Substitutions at the interface of an antibody Fv with Lactobacillus thioredoxin

The starting design is an antibody Fv that sits across a pair of strands and an adjacent helix of Lactobacillus thioredoxin. Every structure and outcome described here is computed rather than measured.

Target sequence: MIKNSLNTIPDNAVLYFDNDWCAQCYGETNVVKDFTQIVGDVVPFYEINVNEKPELAQKFEVWSAPSIVLIKNGKKVDQFSKFLNFNQFKTLFNYYFSSLKSKEVKEHAR

Starting design: VH: QVQLQESGPGLVKPSETLSLTCTVSGFSVSEGTWHWVRQAPGKGLEWLGVIVGGEDKEYNTPFTSRLTISVDTSKNQFSLKLSSVTAADTAVYYCARQNDMALQHWGQGTLVTVSS VL: EIVLTQSPDFQSVTPKEKVTITCRASQSVNDFLHWYQQKPDQSPKLLIKHASTLESGIPSRFSGSGSGTDFTLTINSLEAEDAATYYCQQSYTYPATFGQGTKLEIK

Co-folded model of the target and the binder:
């Protein structure tokens, strides 16, 4: 399930940033939802609206939507400021997170 | 803006350990994805390895027994150690930061010569 | 390991000409293929990311195309400062690999 509230930075996470004026975000939201159904128990996924949470967008240096920020070991490790189709998202996710076992990522996201 | 600068000895004797440091400014070294790449004189670019989020490491296959990449968060640096060097390790060594899956920022490079 | 083979290895070109450099991957890298320019005695500089996306600050005479295994870097109307060696690089999987390079000289 995609989470809508980020209070502390988890050890591993995918942060999906959208905004109110983003035509491509409808497509990206569907890709994120579909991908979360497959791997959502590996790492938590967060949806962050830049208009509602501008302080988080500033913190992660997000200047456009859609944008994906990847958190590994409690740190931002990469950022993608474009639309990602399902296969691109899968490749990026596996690049950074394929070494994770099914373990306590959910516990950090609670 | 992110800047990277390599430093270390320019001359290393055969069989000794090559040790280099990349000093990072404008970004925290504990964040991001950091690479070492080298280039022998007159040759192409060769990827050595990466450290991700200050912890996870991947090394190119020929270097797995000789290469160590590490981070010093207090100095905002990441480092390369290559043991048991030979003349084949003579190269310009670059540090680089990955963003958007590409090597977006590069240091200026430092020449290391392995010679008796 | 994914091998990237560039063509040609070397090309001497006249200013204002169109230059095409190819990169062929031994297996699909989707669009995770990037191009770098290295001028003499300088570090590499990112030109094009994800096969076709021009990096900020890079002149529009540079363009890239391709996906999967076959990629092309194009320089429209070559300028003297474009004399350099060009490398493709894949970030699809570890280990990251570079093409062998293509050296362009201006004549």
């Amino acid at each position: 399930m995609i989470k809508n509230s980020l209070n502390t930075i988890p050890d591993n996470a995918v942060l999906y940033f959208d905004n109110d004026w983003c035509a491509q975000c409808y497509g990206e939201t569907n890709v994120v939802k579909d991908f979360t159904q497959i791997v959502g128990d590996v790492v938590p996924f967060y949806e962050i609206n830049v208009n509602e949470k501008p302080e988080l967008a500033q913190k992660f240096e997000v200047w456009s939507a859609p944008s994906i920020v990847l958190i590994k070991n409690g740190k931002k490790v990469d950022q993608f400021s474009k639309f990602l189709n399902f296969n691109q998202f899968k490749t990026l996710f596996n690049y950074y997170f394929s070494s994770l076992k099914s373990k306590e990522v959910k516990e950090h996201a609670r | 803006q992110v800047q990277l600068q390599e430093s270390g000895p320019g001359l290393v004797k055969p069989s000794e350990t090559l040790s280099l440091t990349c000093t990072v400014s404008g970004f925290s070294v504990s964040e991001g994805t950091w690479h070492w790449v080298r280039q022998a004189p007159g040759k192409g670019l060769e990827w050595l390895g990466v450290i991700v989020g200050g912890e996870d490491k991947e090394y190119n296959t020929p270097f797995t027994s000789r290469l160590t990449i590490s981070v010093d968060t207090s100095k905002n640096q990441f480092s390369l150690k290559l043991s048991s060097v030979t003349a084949a390790d003579t190269a310009v060594y670059y540090c680089a930061r990955q963003n958007d899956m590409a090597l977006q920022h590069w240091g200026q490079g430092t020449l290391v010569t392995v010679s008796s | 390991e994914i091998v990237l083979t560039q063509s040609p290895d070397f090309q001497s070109v006249t200013p204002k000409e169109k230059v095409t450099i190819t990169c062929r991957a031994s297996q699909s890298v989707n669009d995770f293929l990037h191009w770098y320019q290295q001028k003499p005695d300088q570090s590499p500089k990112l030109l094009i990311k994800h096969a076709s996306t021009l990096e900020s600050g890079i002149p529009s005479r540079f363009s890239g195309s391709g996906s999967g295994t076959d990629f092309t870097l194009t320089i429209n109307s070559l300028e003297a400062e474009d004399a350099a060696t060009y490398y493709c690089q894949q970030s699809y999987t570890y280990p990251a690999t570079f093409g062998q390079g293509t050296k362009l000289e201006i004549k």

Residues are numbered sequentially along each chain, not by an antibody scheme. Along the strands, heavy-chain G32 and T33 hydrogen-bond to the backbone of target K76 and V77, while heavy-chain D56 forms a salt bridge with target K72. In CDR-H3, the backbones of heavy-chain D100 and M101 bond to target D78, and the methionine lies against target F80, L92 and Y95. Light-chain D31, F32, Y92 and Y94 cover the helix at target Q88, T91 and Y95. Each variant is built on and compared with the baseline, the best design up to that point.

1. Heavy-chain T33W and M101F, with light-chain D31V and Y94M, give a far poorer predicted binder. The variant cannot be placed on the target with confidence, so its contacts are unknown. All four original residues touch the target, and crowding by the larger rings or loss of hydrogen bonds could be responsible.

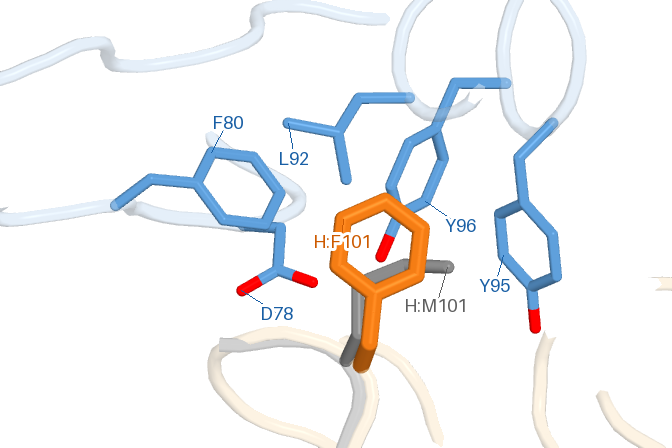
Heavy-chain M101F laid onto the starting pose near target F80, L92 and Y95, with the old side chain gray, the new one orange and target residues blue. Each close-up shows one of several predicted models, with close polar atoms joined by dashes; the text follows the consensus of the predictions, so the two can differ.

2. Heavy-chain V29I and light-chain N30D are expected to help, and both enter the baseline. Neither residue at heavy-chain position 29 keeps contact with the target. In CDR-L1, the asparagine only grazes target T91, whereas the aspartate hydrogen-bonds to target Q88. Light-chain D31 also gains a salt bridge with target K82, suggesting that an acidic loop suits this spot, and heavy-chain Q98 trades packing on target Y95 for a bond to target D78.

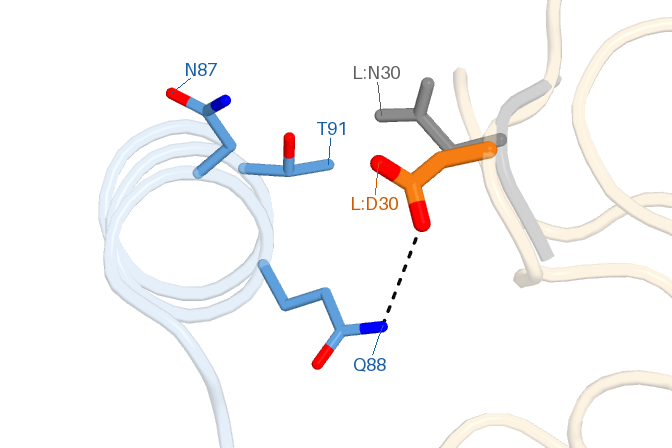
Light-chain N30D beside target N87, Q88 and T91.

3. With heavy-chain G32L and D100S and light-chain S91G and Y94W, computed binding goes up, and all four are carried forward. The leucine keeps the backbone pairing with target K76 and adds packing against that residue. The serine preserves the aspartate's contacts, adds a bond to the backbone of target Q79 and removes a charge near target D78. The tryptophan still rests on target Y95 but lacks the tyrosine's bond to it, while light-chain position 91 remains marginal. The gains apparently outweigh this loss and that of the bond from light-chain D30 to target Q88.

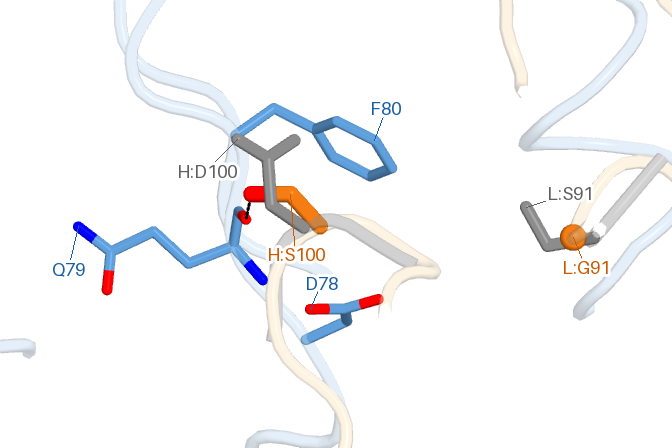
Heavy-chain D100S and light-chain S91G with target D78, Q79 and F80.

4. Heavy-chain Q98V and S100E, with light-chain E55Q and the reversion G91S, make a better predicted binder, which becomes the baseline. The valine gives up hydrogen bonds to target D78, Y95 and Y96, so those bonds may not have repaid the cost of burying a polar group. The glutamate bonds to the backbone of target S81 in place of Q79, retaining contact with target D78 and F80. Neither light-chain substitution makes appreciable contact. However, light-chain F32 now meets target F80, light-chain W94 bonds to the backbone of target Y95, and light-chain D30 recovers its bond to target Q88.

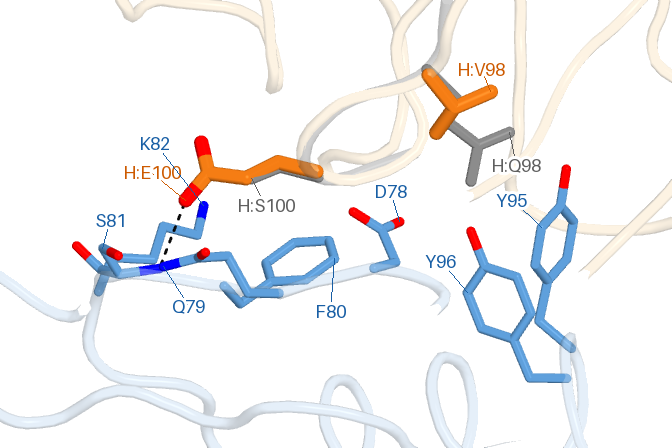
Heavy-chain S100E and Q98V among target D78, F80, S81, Y95 and Y96.

5. Combining heavy-chain K57I, E100Y and M101H with light-chain T93F is predicted to be severely damaging. The tyrosine leans on target Q79 and S81 but loses the glutamate's hydrogen bonds. The histidine adds a bond to target D78 and touches target Y96, yet no longer reaches target L92, so a polar ring may fit this hydrophobic patch less well than flexible methionine. The other two positions make little or no contact, and light-chain H50 loses a bond to target K82.

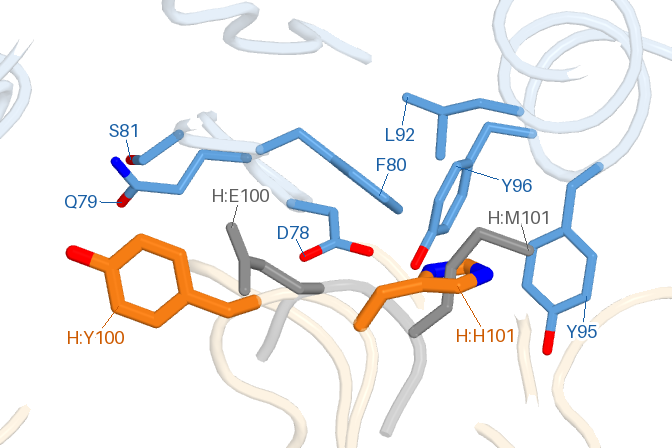
Heavy-chain M101H and E100Y with target D78, F80, S81, L92 and Y95.

6. Heavy-chain E31W and light-chain Y92W send computed binding sharply down. The heavy-chain tryptophan extends its contact from target K75 to K76, and the light-chain one stays on target T91. Light-chain H50 again loses its bond to target K82. The contacts explain little of so large a drop, although removing an acid beside two target lysines may contribute.

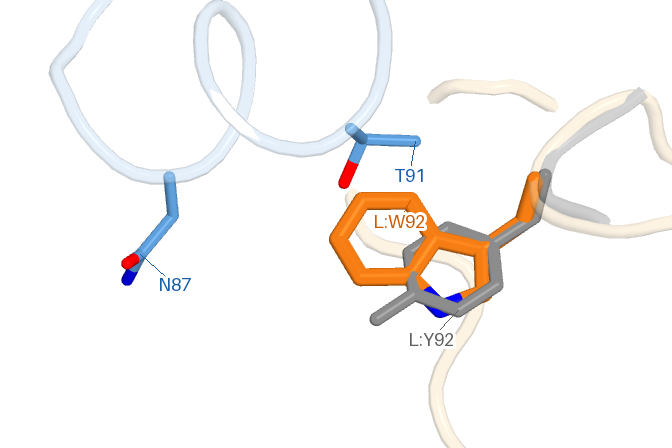
Light-chain Y92W beside target N87 and T91.

7. The variant carrying heavy-chain V50I, E58L and E100D and light-chain Y92A is much less likely to bind, by the model. Aspartate, one methylene shorter than glutamate, keeps the backbone bond to target D78 but loses target F80 and S81. Alanine gives up most of the packing on target T91, and light-chain F32 and H50 also leave target F80. The leucine merely preserves contact with target L100, which the isoleucine brushes, so little seems to offset these losses.

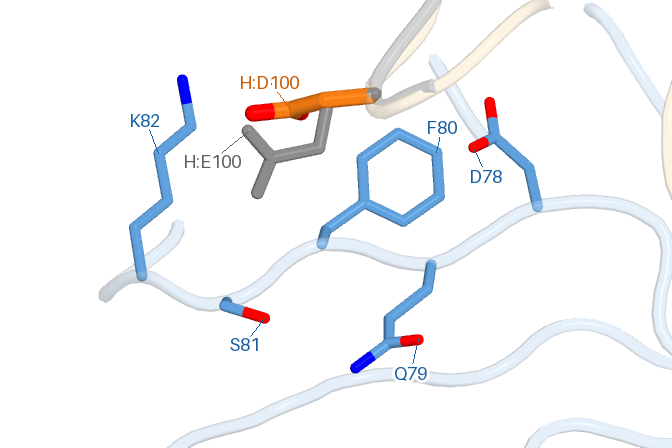
Heavy-chain E100D against target D78 through K82.

8. Heavy-chain T33F and D56Q, together with light-chain Y92S and W94M, are expected to hurt greatly. The phenylalanine packs against target Y95 and Y96 but has no hydroxyl to bond to the backbone of target V77. The glutamine reduces the salt bridge with target K72 to a hydrogen bond. The serine scarcely reaches target T91, and the methionine, though still on target Y95, loses both the bond to its backbone and the contact with target L100. Any of these losses could matter.

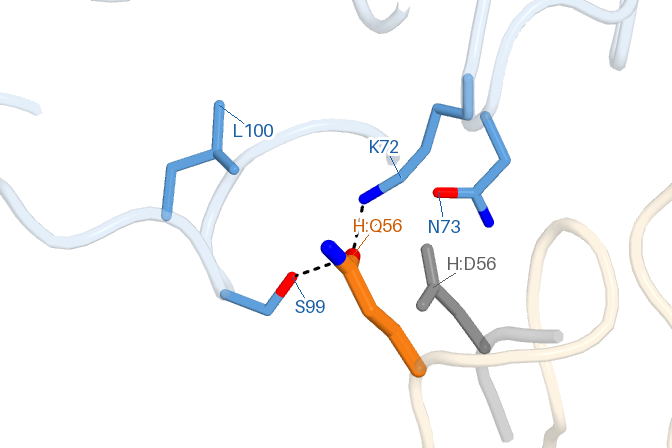
Heavy-chain D56Q near target K72, N73 and L100.

9. The heavy-chain pair T33D and E100Q yields a much poorer predicted binder. The aspartate exchanges the bond to target V77 for one to target Y96 and brings its charge close to target D78, where repulsion is likely. The glutamine matches glutamate in length but lacks its bond to target S81. Light-chain F32 and H50 also withdraw from target F80.

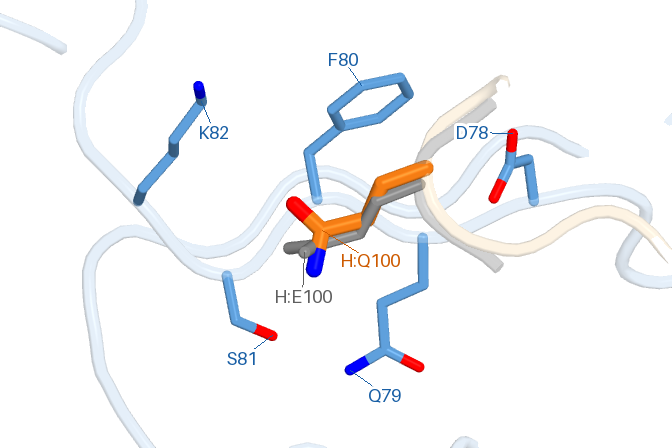
Heavy-chain E100Q with target D78, F80 and S81.

10. Computed binding falls steeply with heavy-chain G53R, E55L, K57E and N99S. The arginine adds a bond to the backbone of target N73 and packing on target K75, while the glutamate reaches target K101 and K106. The leucine stays on target N73, and the serine is as peripheral as the asparagine it replaces. Meanwhile, heavy-chain V52 loses target Y96 and light-chain F32 loses target F80, suggesting that the new contacts at the rim come at the expense of central packing.

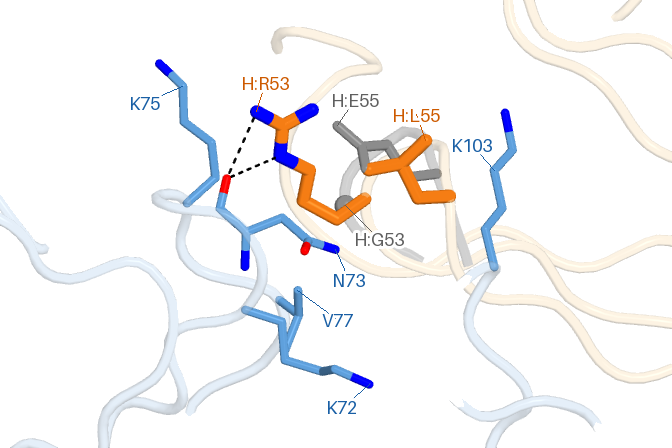
Heavy-chain G53R and E55L around target K72, N73, K75 and V77.

11. Heavy-chain E31L with light-chain S91D is predicted to be highly damaging. Direct contacts hardly change, as the leucine remains on target K75 and the aspartate only skims target Y95. However, light-chain D30 loses its bond to target Q88, light-chain D31 its salt bridge with target K82, and light-chain F32 its packing on target F80. The new charge may unsettle CDR-L1, though losing the acid beside target K75 could also count.

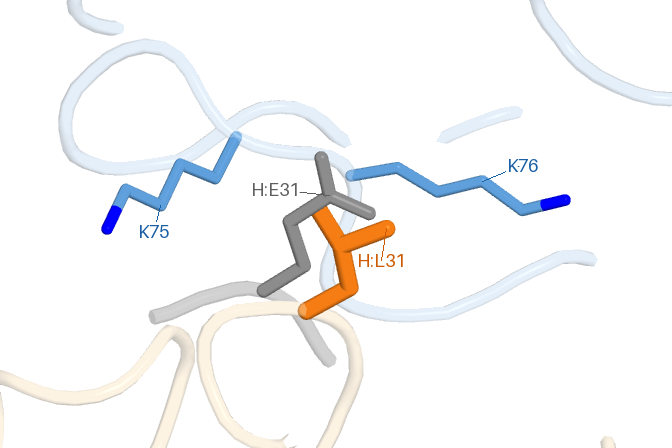
Heavy-chain E31L beside target K75 and K76.

12. Heavy-chain E55R and D56L plus light-chain Y92V and T93L leave the Fv less likely to bind, by the model. The arginine gains a hydrogen bond to target N73, but heavy-chain L56 rests on target L100 and cannot form the salt bridge with target K72, which is a plausible cost. The two light-chain positions keep similar contacts, while light-chain D30 shifts its bond from target Q88 to T91.

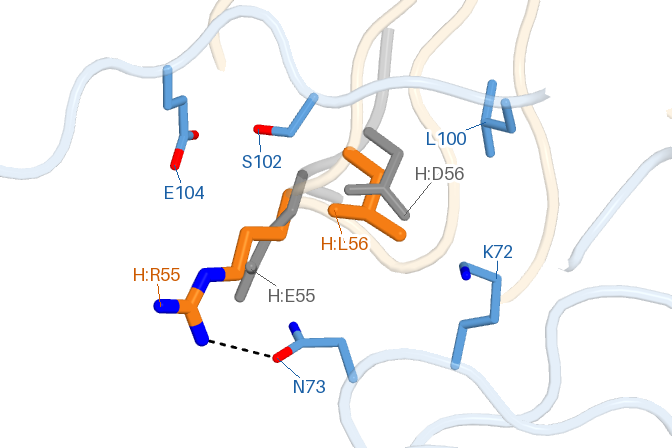
Heavy-chain D56L and E55R near target K72, N73 and L100.

13. Heavy-chain S30Y, E55S and V98N with light-chain Y92N are expected to hurt. The three heavy-chain residues add, respectively, packing on target K75 and hydrogen bonds to target N73 and Y96. The light-chain asparagine largely lets go of target T91, and light-chain F32 leaves target F80. Extra polar bonds seem not to compensate for lost aromatic packing.

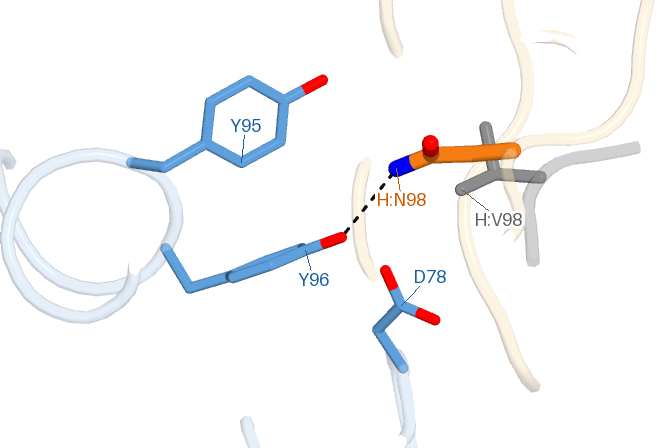
Heavy-chain V98N facing target D78, Y95 and Y96.

14. With heavy-chain T33M, V52M, G53M and E55Q, the Fv is a far poorer predicted binder. Heavy-chain M33 packs against target V77 and Y96 but forfeits the threonine's hydrogen bond. Heavy-chain M53 spreads over target K72 and K75 through V77, while heavy-chain M52 loses the valine's hold on target V77 and Y96, and the glutamine recedes from target N73. The longer side chains may displace loops that already lie close to the strands.

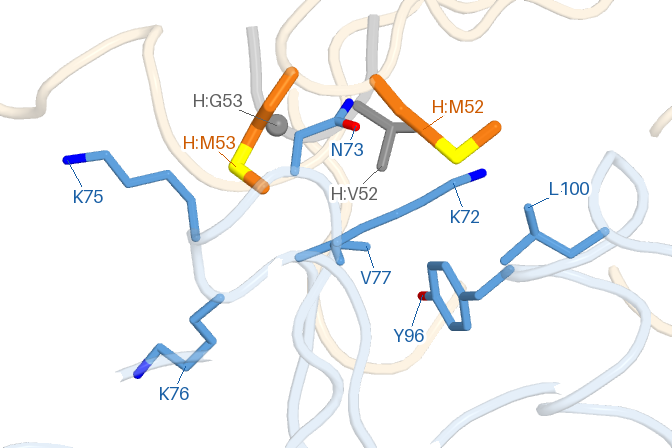
Heavy-chain V52M and G53M with target K72, K75, K76, V77 and Y96.

15. Heavy-chain E31Y, D56E and E100Y with light-chain F32N take computed binding far down. No reliable pose emerges, so the cause is uncertain. In the baseline, the three acids engage target K75, K72 and S81, respectively, and the phenylalanine spans target F80, Q88 and T91, so much of the interface is altered at once.

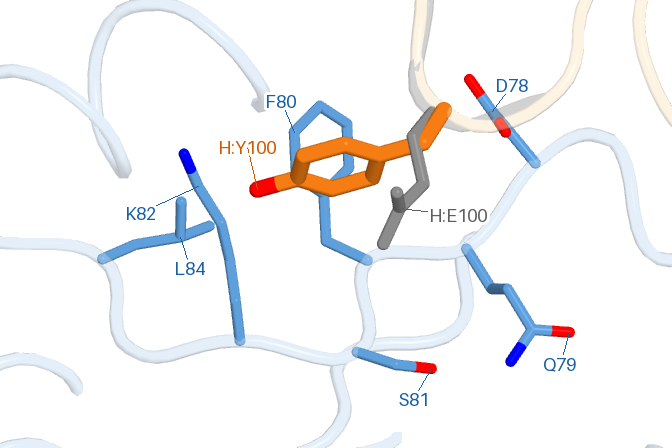
Heavy-chain E100Y laid onto the baseline pose near target D78, F80, S81 and K82.

The best design overall is variant 4, a far better predicted binder than the starting Fv, with a confidently modelled interface. It carries heavy-chain V29I, G32L, Q98V and D100E and light-chain N30D, E55Q and Y94W.

Final design: VH: QVQLQESGPGLVKPSETLSLTCTVSGFSISELTWHWVRQAPGKGLEWLGVIVGGEDKEYNTPFTSRLTISVDTSKNQFSLKLSSVTAADTAVYYCARVNEMALQHWGQGTLVTVSS VL: EIVLTQSPDFQSVTPKEKVTITCRASQSVDDFLHWYQQKPDQSPKLLIKHASTLQSGIPSRFSGSGSGTDFTLTINSLEAEDAATYYCQQSYTWPATFGQGTKLEIK

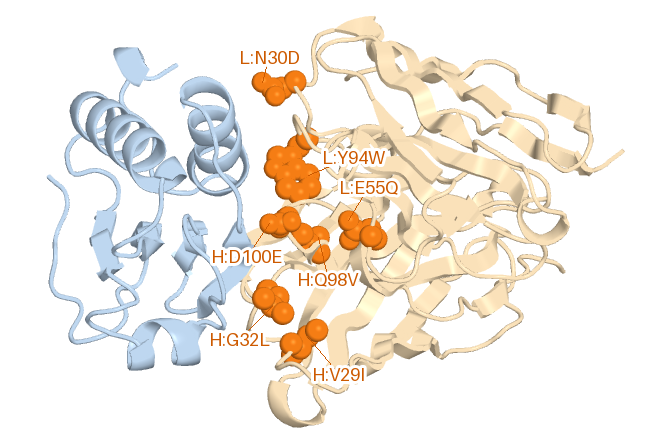
The whole final complex, with the target pale blue, the binder pale orange and side chains that differ from the start as orange spheres.

Because every variant combines substitutions, the preferences of single positions remain inferences. At the center, the predictions favor a CDR-H3 whose backbone bonds to target D78, with heavy-chain M101 laying a flexible hydrophobic side chain on target F80, L92 and Y95, heavy-chain E100 reaching target S81, and a small nonpolar residue at heavy-chain position 98. Along the strands, they favor heavy-chain L32 against target K76, compact heavy-chain T33 and V52 at target V77, and the acids heavy-chain E31 and D56 beside target K75 and K72. Over the helix, they favor the aromatic rings of light-chain F32, Y92 and W94, with light-chain D30 and D31 bonding to target Q88 and light-chain D31 and H50 holding target K82.

The predictions disfavor combinations that put bulk or negative charge at heavy-chain position 33, enlarge heavy-chain G53, replace heavy-chain M101 with a ring, remove the acids facing the target lysines or shrink the light-chain aromatics. Overall, they favor preserving the bonds to the target backbone and the packing around target F80 over adding contacts at the rim.